Redesigning an antibody Fv against a MoaF-related protein

The target is a bacterial MoaF-related domain-containing protein: MHYPMIGKKYLVRFPTMSFILHFISETKLQFIVEKSPDLPSGSSHIVDITIQPLRDEIFLVSWQEASGNTVVHIEDFKNHEMHAFLTMKDLSFVRQTAPLIEQE

The starting Fv, with its heavy chain (HC) and light chain (LC) each numbered sequentially, is: VH: QVHLVQSGAEVKEPGSSVTVSCKASGGTFSNYAFSWVRQAPGQGLEWMGGILPIASTATSAQRFQGRVTFTADESTTTVYMDLSSLRSDDTAVYYCARSDRDASPYFGHFDFDHLESWGQGTLVTVSS VL: EIVMTQSPATLSLSSGERATLSCRASRSVRKFLAWYQQKPGQAPRLLIYDASKLATGFSARFAGSGSGTEFTLTISSLQSEDSAIYYCQQNITSRSLTFGQGTKVEIK

A model of the two together, with the target as the first chain:
């Protein structure tokens, strides 16, 4: 399976926050904060992920935080967009969509 | 394993303020949320609020809003609690405590977790 | 705010007996429930986290169970060193922690 995102960076912007997603490897994703309510710009956070190929340049990326939050992304590199599905530890649910903007 | 050491006991007059410090050593500092918990003599534990040092983001329990401030100094790996307008019922042991679980970065906020590491406590006595 | 209610207030038992401590939440906290042990003059110690996981340094005589609104801490064979006050605590609410009022366990 070809994983086109490995070693690359993607800007993702939501209304109140934005990140650079750096796919370090098939198992590690780095978030670099661009804008955030609480976290300083430029701060870096690495999470351990699972990547499942779905089809033609579309990938499911998922992880759980120790605190109990669950994160699922659909990364659509064909159409240059991502979908985020977030379940908090209190079971509240958030759904967001943003363009995937490749960075240097 | 992180080790938390607090400043010494204080005796204060009503209406004054107190600052309690909590120095962390033996572990990472910036990305873990610190809580402050107090205990009046013969009473239970009361969460006051806390701070995430990397963001300098603080939360106060509603009961203490307007009177308590939490700060952090990354260069000394120390967190501080400042309580103002002291009254006799603020006489208590004040603990700092920390979770060893990393703060969640995804939504630009943090949350508090169970408290794995505790300081030794600081007795603050407000004279009557 | 989630109210945590512990019972009984005091539990007086003989050495070797089984102790059962209860903690009730006013709303579901799912598994996000911790127990702490506090001996006189000492800081609290984390005993149980995530409702049932035993913290490092405690005997398997301690067991946590429950989910949602009803939780139990069991000490299978009470030892003299287990005389302490036990607090439950929820951490499901965003940016908030709430403790129960405590249960004192004493040896007759």
């Amino acid at each position: 399976m070809h994983y086109p995102m490995i070693g690359k960076k993607y800007l993702v912007r939501f209304p109140t926050m934005s990140f650079i997603l750096h796919f370090i490897s098939e198992t590690k994703l780095q978030f670099i904060v661009e804008k955030s309510p609480d976290l300083p710009s430029g701060s870096s956070h690495i999470v351990d992920i699972t990547i499942q190929p779905l089809r033609d340049e579309i990938f499911l990326v998922s992880w759980q935080e120790a605190s109990g939050n669950t994160v699922v992304h659909i990364e659509d590199f064909k159409n240059h967009e991502m979908h985020a599905f977030l379940t908090m530890k209190d079971l509240s649910f958030v759904r967001q969509t943003a363009p995937l903007i490749e960075q240097e | 394993q992180v080790h938390l050491v607090q400043s010494g006991a204080e005796v204060k007059e009503p209406g004054s303020s107190v600052t309690v410090s909590c120095k962390a050593s033996g572990g990472t500092f910036s990305n873990y949320a610190f809580s402050w918990v107090r205990q009046a003599p013969g009473q239970g534990l009361e969460w006051m609020g806390g701070i995430l040092p990397i963001a300098s983001t603080a939360t106060s329990a509603q009961r203490f809003q307007g009177r308590v401030t939490f700060t952090a100094d990354e260069s000394t790996t120390t967190v501080y609690m400042d309580l103002s307008s002291l009254r006799s019922d603020d006489t208590a042991v004040y603990y700092c405590a920390r979770s060893d679980r990393d703060a969640s970065p995804y939504f630009g906020h943090f949350d508090f977790d169970h408290l794995e590491s505790w300081g030794q406590g600081t007795l603050v006595t407000v004279s009557s | 705010e989630i109210v945590m209610t512990q019972s009984p207030a005091t539990l007086s038992l003989s050495s070797g007996e089984r102790a059962t401590l209860s903690c009730r939440a006013s709303r579901s906290v799912r598994k996000f429930l911790a127990w702490y042990q506090q001996k006189p003059g000492q800081a609290p110690r984390l005993l149980i986290y995530d409702a049932s996981k035993l913290a490092t340094g405690f005997s398997a005589r301690f067991a946590g169970s429950g989910s949602g609104t009803e939780f139990t801490l069991t000490i299978s064979s009470l030892q003299s060193e287990d005389s302490a006050i036990y607090y439950c605590q929820q951490n499901i609410t965003s940016r908030s922690l709430t403790f129960g009022q405590g249960t004192k366990v004493e040896i007759k």

All structures here are computed, so every binding effect is a prediction rather than a measurement.

1. The first step combines HC T57H/Y106D/D113Q with LC R30F. HC Y106, in CDR-H3, nestles among target F19, F31, W63, V71 and L86 and hydrogen-bonds to H73. LC R30 touches target L91 and the K89 backbone, while HC T57 and D113 only graze the target. The combination seems to hurt predicted binding badly. No reliable pose emerges, but burying a charge in a greasy pocket is a plausible cause.

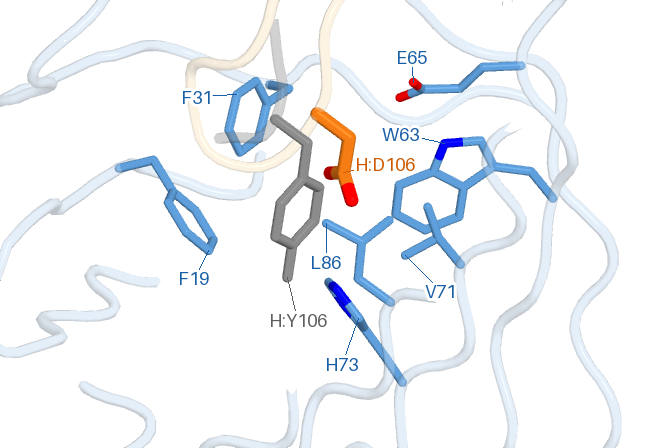
HC Y106D near target F19, F31, W63 and H73, with the old side chain gray, the new one orange and target residues blue. The close-ups each come from a single predicted structure, whose polar contacts are dashed; the text goes by what most predictions agree on, which may be fewer bonds.

2. HC A55L and LC I92W enlarge residues that rest against target D38 and D90, respectively. Predicted affinity comes out behind the running best, still the starting design. The variant cannot be placed with confidence; perhaps one of these acidic loops resists added hydrophobic bulk.

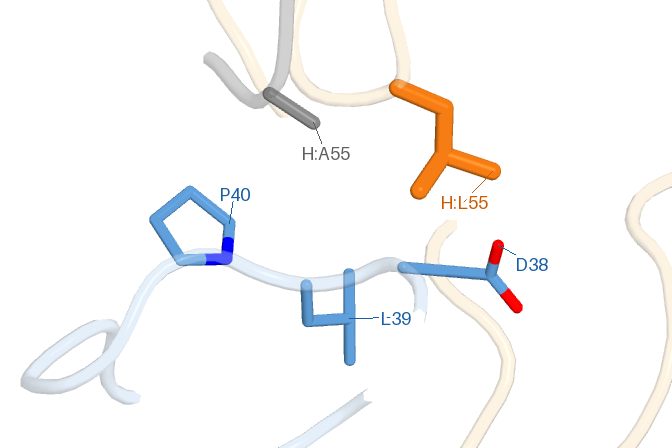
HC A55L beside target D38, L39 and P40.

3. HC Y106R with LC R30Y/F32I changes the pocket tyrosine and two CDR-L1 residues that contact target K89. Modeling suggests much poorer binding. The new contacts are uncertain, though arginine probably suits the aromatic pocket poorly.

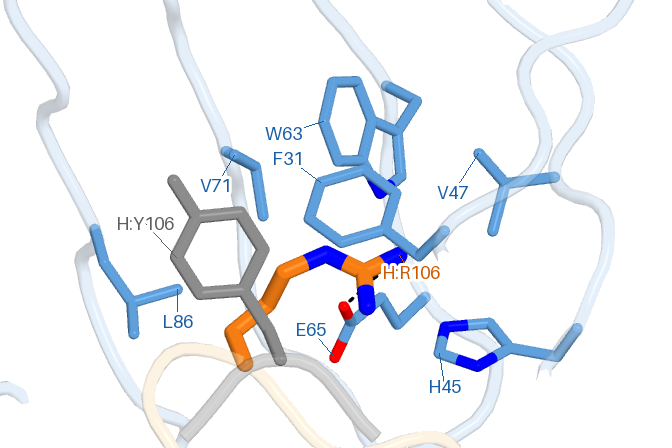
HC Y106R with target F31, H45, W63 and E65.

4. HC R101Q and LC F32R replace an arginine lying against target A66 and a ring lying against target G68 and K89. After these substitutions, the binder is expected to show a large loss in affinity. No dependable pose results, but a positive charge near target K89 could be repulsive.

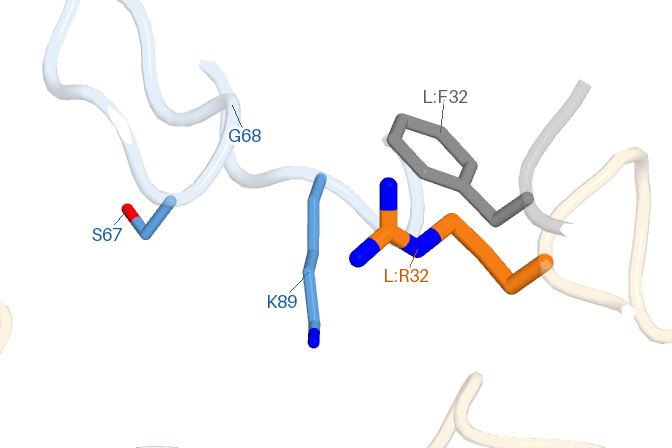
LC F32R beside target S67, G68 and K89.

5. Next come HC F107D/G108S and LC R30G/I92S. HC F107 covers target L86 and M88, HC G108 skims target M17, P37 and D38, and the LC pair contacts the target's K89–L91 loop. Against the running best, this variant likely loses heavily on predicted binding. Its placement is unresolved, although trading a hydrophobic ring for aspartate looks costly.

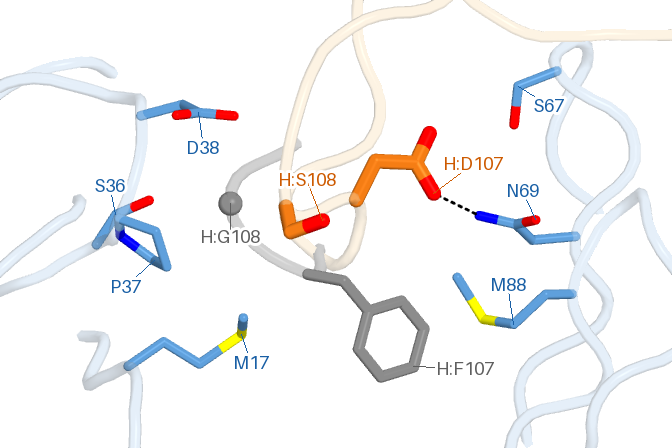
HC F107D/G108S with target M17, P37, D38 and M88.

6. HC G108S/F110Y/D111S alters two residues that brush target D38, plus HC D111, which forms a salt bridge with target K89. Predicted affinity improves greatly, making this the running best. HC S108 hydrogen-bonds to target D38 and touches L39, while HC Y110 settles against target M88 and K89. HC P105 and Y106 gain contacts with target F19 and M17, respectively. The new hydrogen bond and packing apparently outweigh losing the salt bridges from HC D111 to target K89 and from LC R95 to target D38, though no substitution can be credited alone.

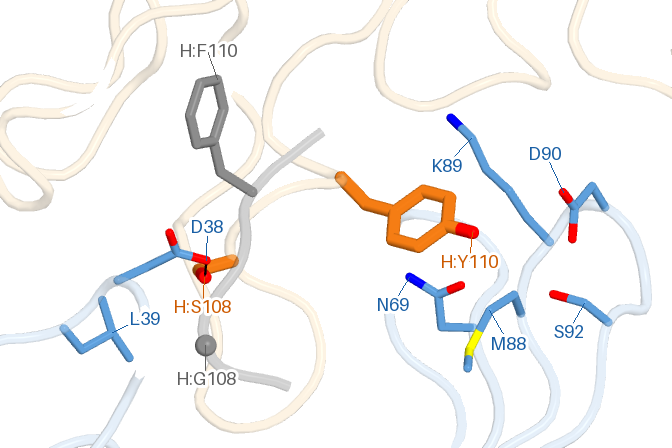
HC G108S/F110Y near target D38, L39, M88 and K89, with the old binder laid onto the new pose.

7. This step pairs HC R101Y/D102E/H109R with LC N91D. HC R101 contacts target A66 and S67, HC D102 has no stable partner, HC H109 grazes target D38, and the LC N91 backbone hydrogen-bonds to target K89. The set seems to help predicted binding and is carried forward. HC R109 now forms a salt bridge with target D38, and LC D91 forms one with target K89, which also gains a hydrogen bond from LC S94. HC Y101 keeps the old packing but drops a hydrogen bond to the target A66 backbone. Matching the charges of both target loops is the likeliest benefit.

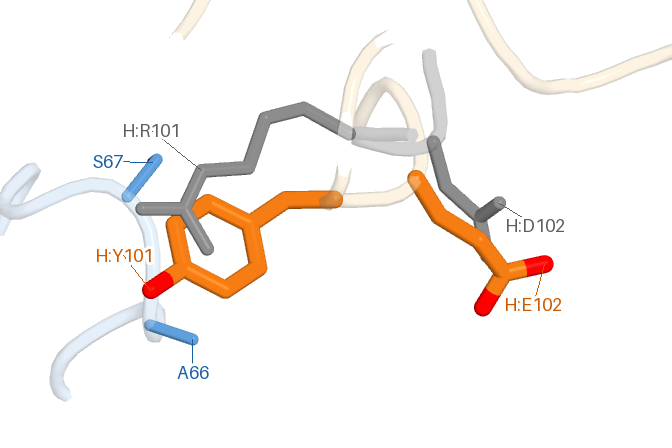
HC R101Y/D102E beside target A66 and S67.

8. HC Y106N with LC F32Y/I92L replaces the pocket tyrosine and residues touching target K89 and D90. Computed affinity comes out far behind the running best. There is no trustworthy pose, but asparagine is probably too small and polar to fill the pocket.

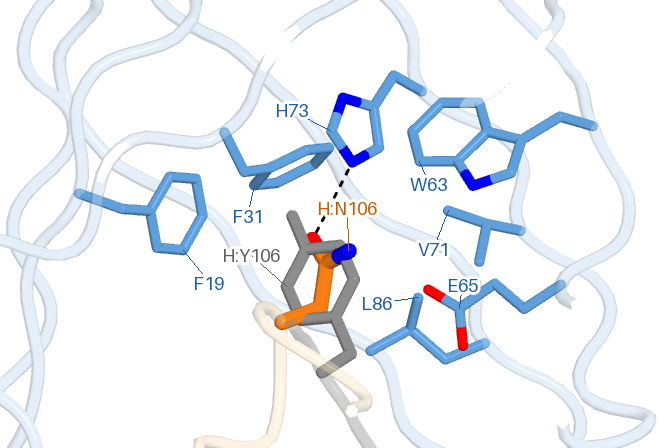
HC Y106N among target F19, F31, W63 and H73.

9. HC N31Q/Y106P with LC I92Q changes the same tyrosine, a glancing CDR-H1 contact with target H45, and the packing against target D90. The prediction suggests far poorer binding. The geometry is uncertain; proline removes the aromatic ring and may also distort CDR-H3.

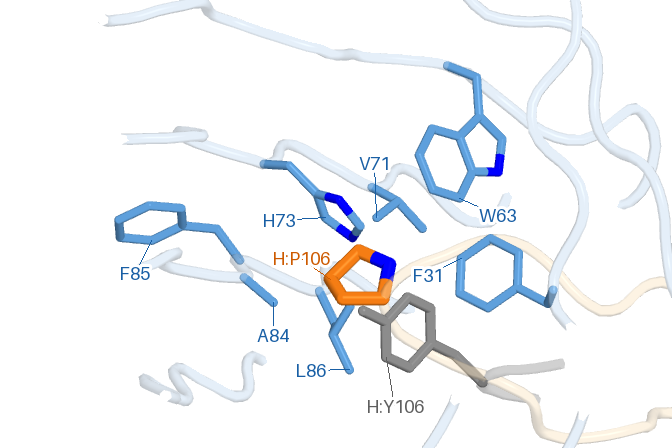
HC Y106P near target F31, W63, H73 and L86, with the variant laid onto the earlier design's pose.

10. The substitutions are HC Y101W/D113S and LC I92L. HC Y101 leans on target A66 and S67, HC D113 just reaches target K89, and LC I92 meets target D90. Afterward, the binder shows a steep predicted loss in affinity. LC L92 touches target K89 and D90, but HC W101 leaves its old partners, and the salt bridge from LC D91 to target K89 disappears, as does packing against target P40 and H45. Tryptophan may be too bulky here, disturbing contacts farther away.

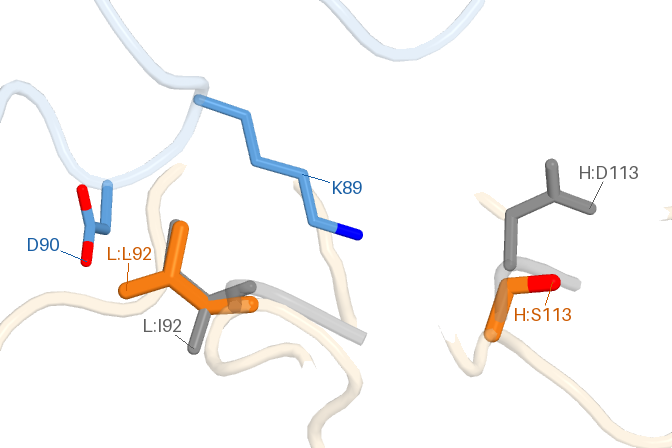
LC I92L and HC D113S with target K89 and D90.

11. HC Y101F/P105A/S108F/R109K reworks much of CDR-H3. HC Y101 rests on target A66 and S67, HC P105 sits against target F19, F31 and H45, and HC S108 and R109 hold target D38. Against the running best, the variant is predicted to lose by a wide margin. The pose shifts: HC F108 moves to target M17 and L86, HC K109 leaves target D38, HC F101 loses stable contact, and HC Y106 parts from target M17 and W63. New bonds to target H45, E65 and K89 apparently cannot compensate.

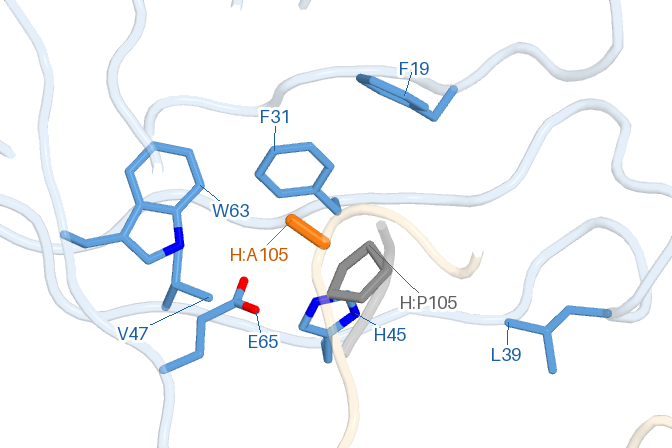
HC P105A with target F19, F31, H45 and E65.

12. HC Y106G with LC I92Q replaces the pocket ring and the isoleucine against target D90. Predicted affinity worsens sharply. No convincing pose is found, but glycine would presumably leave the pocket empty.

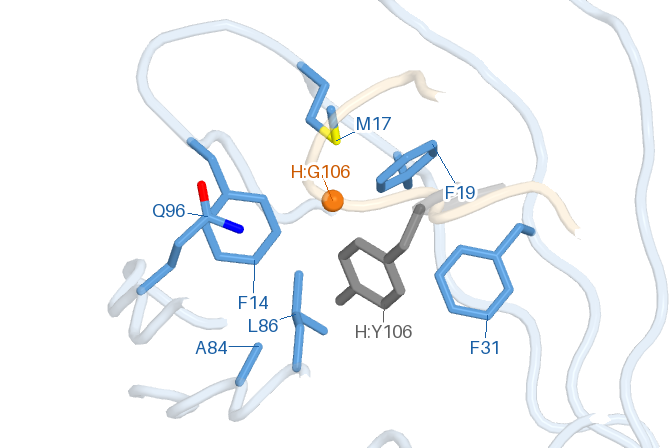
HC Y106G near target F14, F19, F31 and L86, with the variant laid onto the earlier design's pose.

13. HC F107W/R109K changes the ring lying across target E65, N69, V71, L86 and M88, and the arginine paired with target D38. The pair seems to hurt predicted binding. Both new residues keep those partners, and only the contact between HC Y106 and target M17 is lost, so the contacts do not clearly explain the decline.

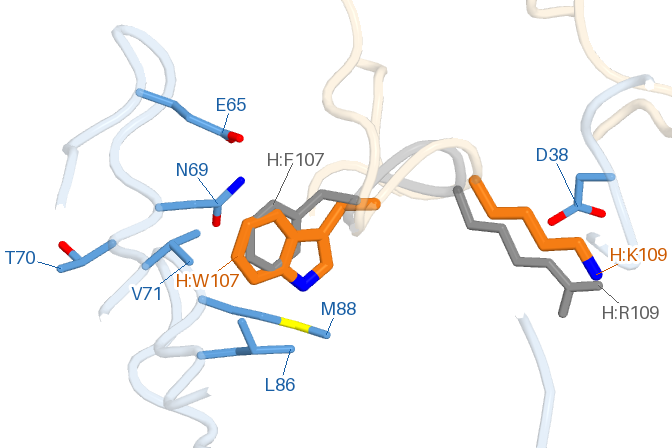
HC F107W/R109K with target D38, N69, L86 and M88.

14. HC N31K and LC F32K replace an asparagine skimming target H45 and a ring against target K89. Modeled affinity comes out behind the running best. HC K31 and LC K32 hydrogen-bond to the target backbone at S44 and S67, respectively, but LC D91 loses its salt bridge with target K89. An extra positive charge nearby may disrupt that pairing.

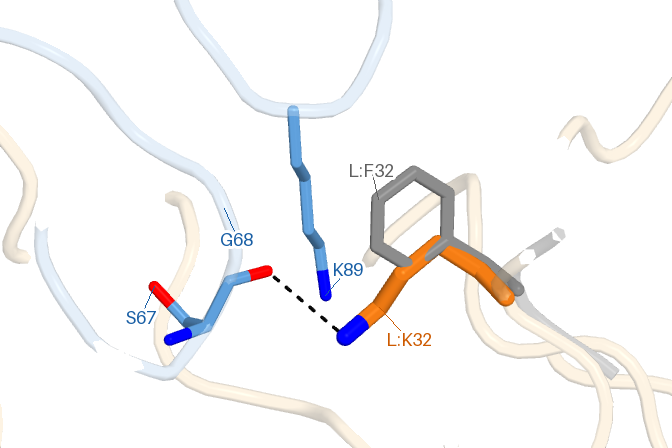
LC F32K beside target S67, G68 and K89.

15. HC F34T/I54F changes a CDR-H1 residue with no lasting target contact and a CDR-H2 residue touching target P40. Modeling suggests better binding, and this becomes the running best. HC F54 spreads across target D38, L39 and P40, HC L52 gains contact with target D38, and HC Y101 hydrogen-bonds to the target A66 backbone. The broader ring plausibly covers the loop better, although HC T34, still without a target partner, could contribute indirectly.

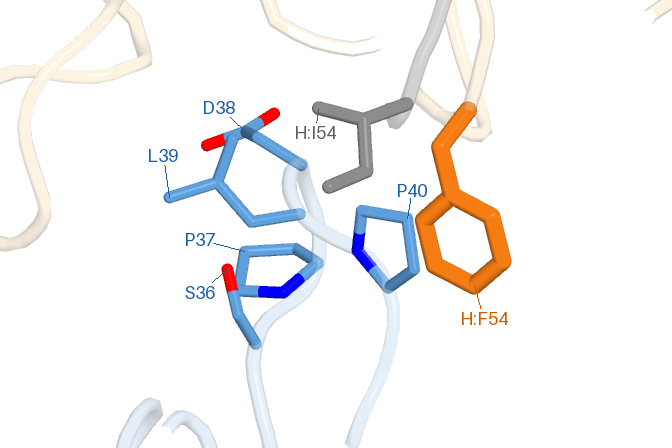
HC I54F near target D38, L39 and P40, with the old binder laid onto the new pose.

16. HC F107M/S108T/D113L comes with LC S94T. HC F107 covers the patch around target V71, L86 and M88, HC S108 hydrogen-bonds to target D38, and HC D113 and LC S94 hold target K89 by a salt bridge and a hydrogen bond. After the change, the binder is expected to show a large loss in affinity. HC T108 preserves its contacts, but HC M107 and L113 pack only against target S67, and LC T94 disengages. Uncovering the patch while removing partners from target K89 probably explains the drop.

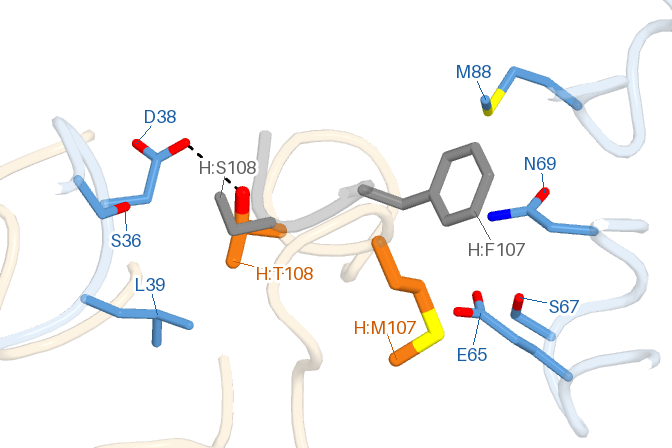
HC F107M/S108T with target D38, L39, S67 and M88.

The best design overall comes from step 15 and is predicted to bind far better than the start. It carries HC F34T/I54F/R101Y/D102E/G108S/H109R/F110Y/D111S and LC N91D: VH: QVHLVQSGAEVKEPGSSVTVSCKASGGTFSNYATSWVRQAPGQGLEWMGGILPFASTATSAQRFQGRVTFTADESTTTVYMDLSSLRSDDTAVYYCARSDYEASPYFSRYSFDHLESWGQGTLVTVSS VL: EIVMTQSPATLSLSSGERATLSCRASRSVRKFLAWYQQKPGQAPRLLIYDASKLATGFSARFAGSGSGTEFTLTISSLQSEDSAIYYCQQDITSRSLTFGQGTKVEIK

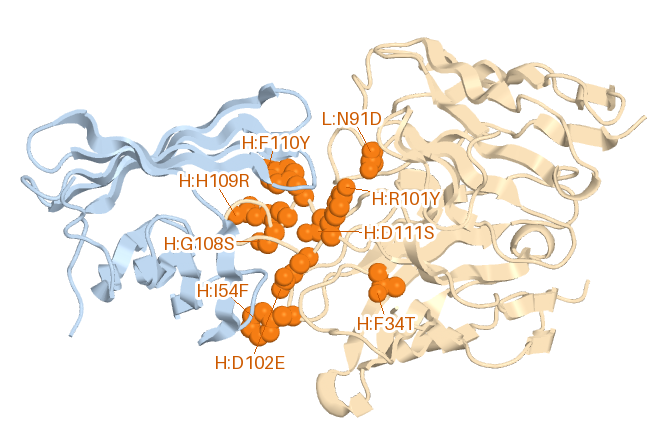
The final complex, with the target pale blue, the binder pale orange and side chains that differ from the start as orange spheres.

The predictions favor an aromatic CDR-H3 tip on the target's strands. Tyrosine at HC 106 fills the hydrophobic pocket and hydrogen-bonds to target H73, flanked by proline at HC 105 and phenylalanine at HC 107. Nearby, tyrosine at HC 101 rests on target A66 and S67.

Around that core, they favor complementary partners for the charged loops. Target D38 suits a small hydrogen-bond donor at HC 108 and arginine at HC 109, with a ring at HC 54 covering its loop. Target K89 suits aspartates at LC 91 and HC 113, serine at LC 94 and phenylalanine at LC 32, with LC R30 and I92 holding the same loop.

The predictions disfavor replacing HC Y106 or F107, putting a positive charge at LC 32, or giving up the polar contacts with target D38. Because the substitutions always come in groups, each single-position preference remains an inference.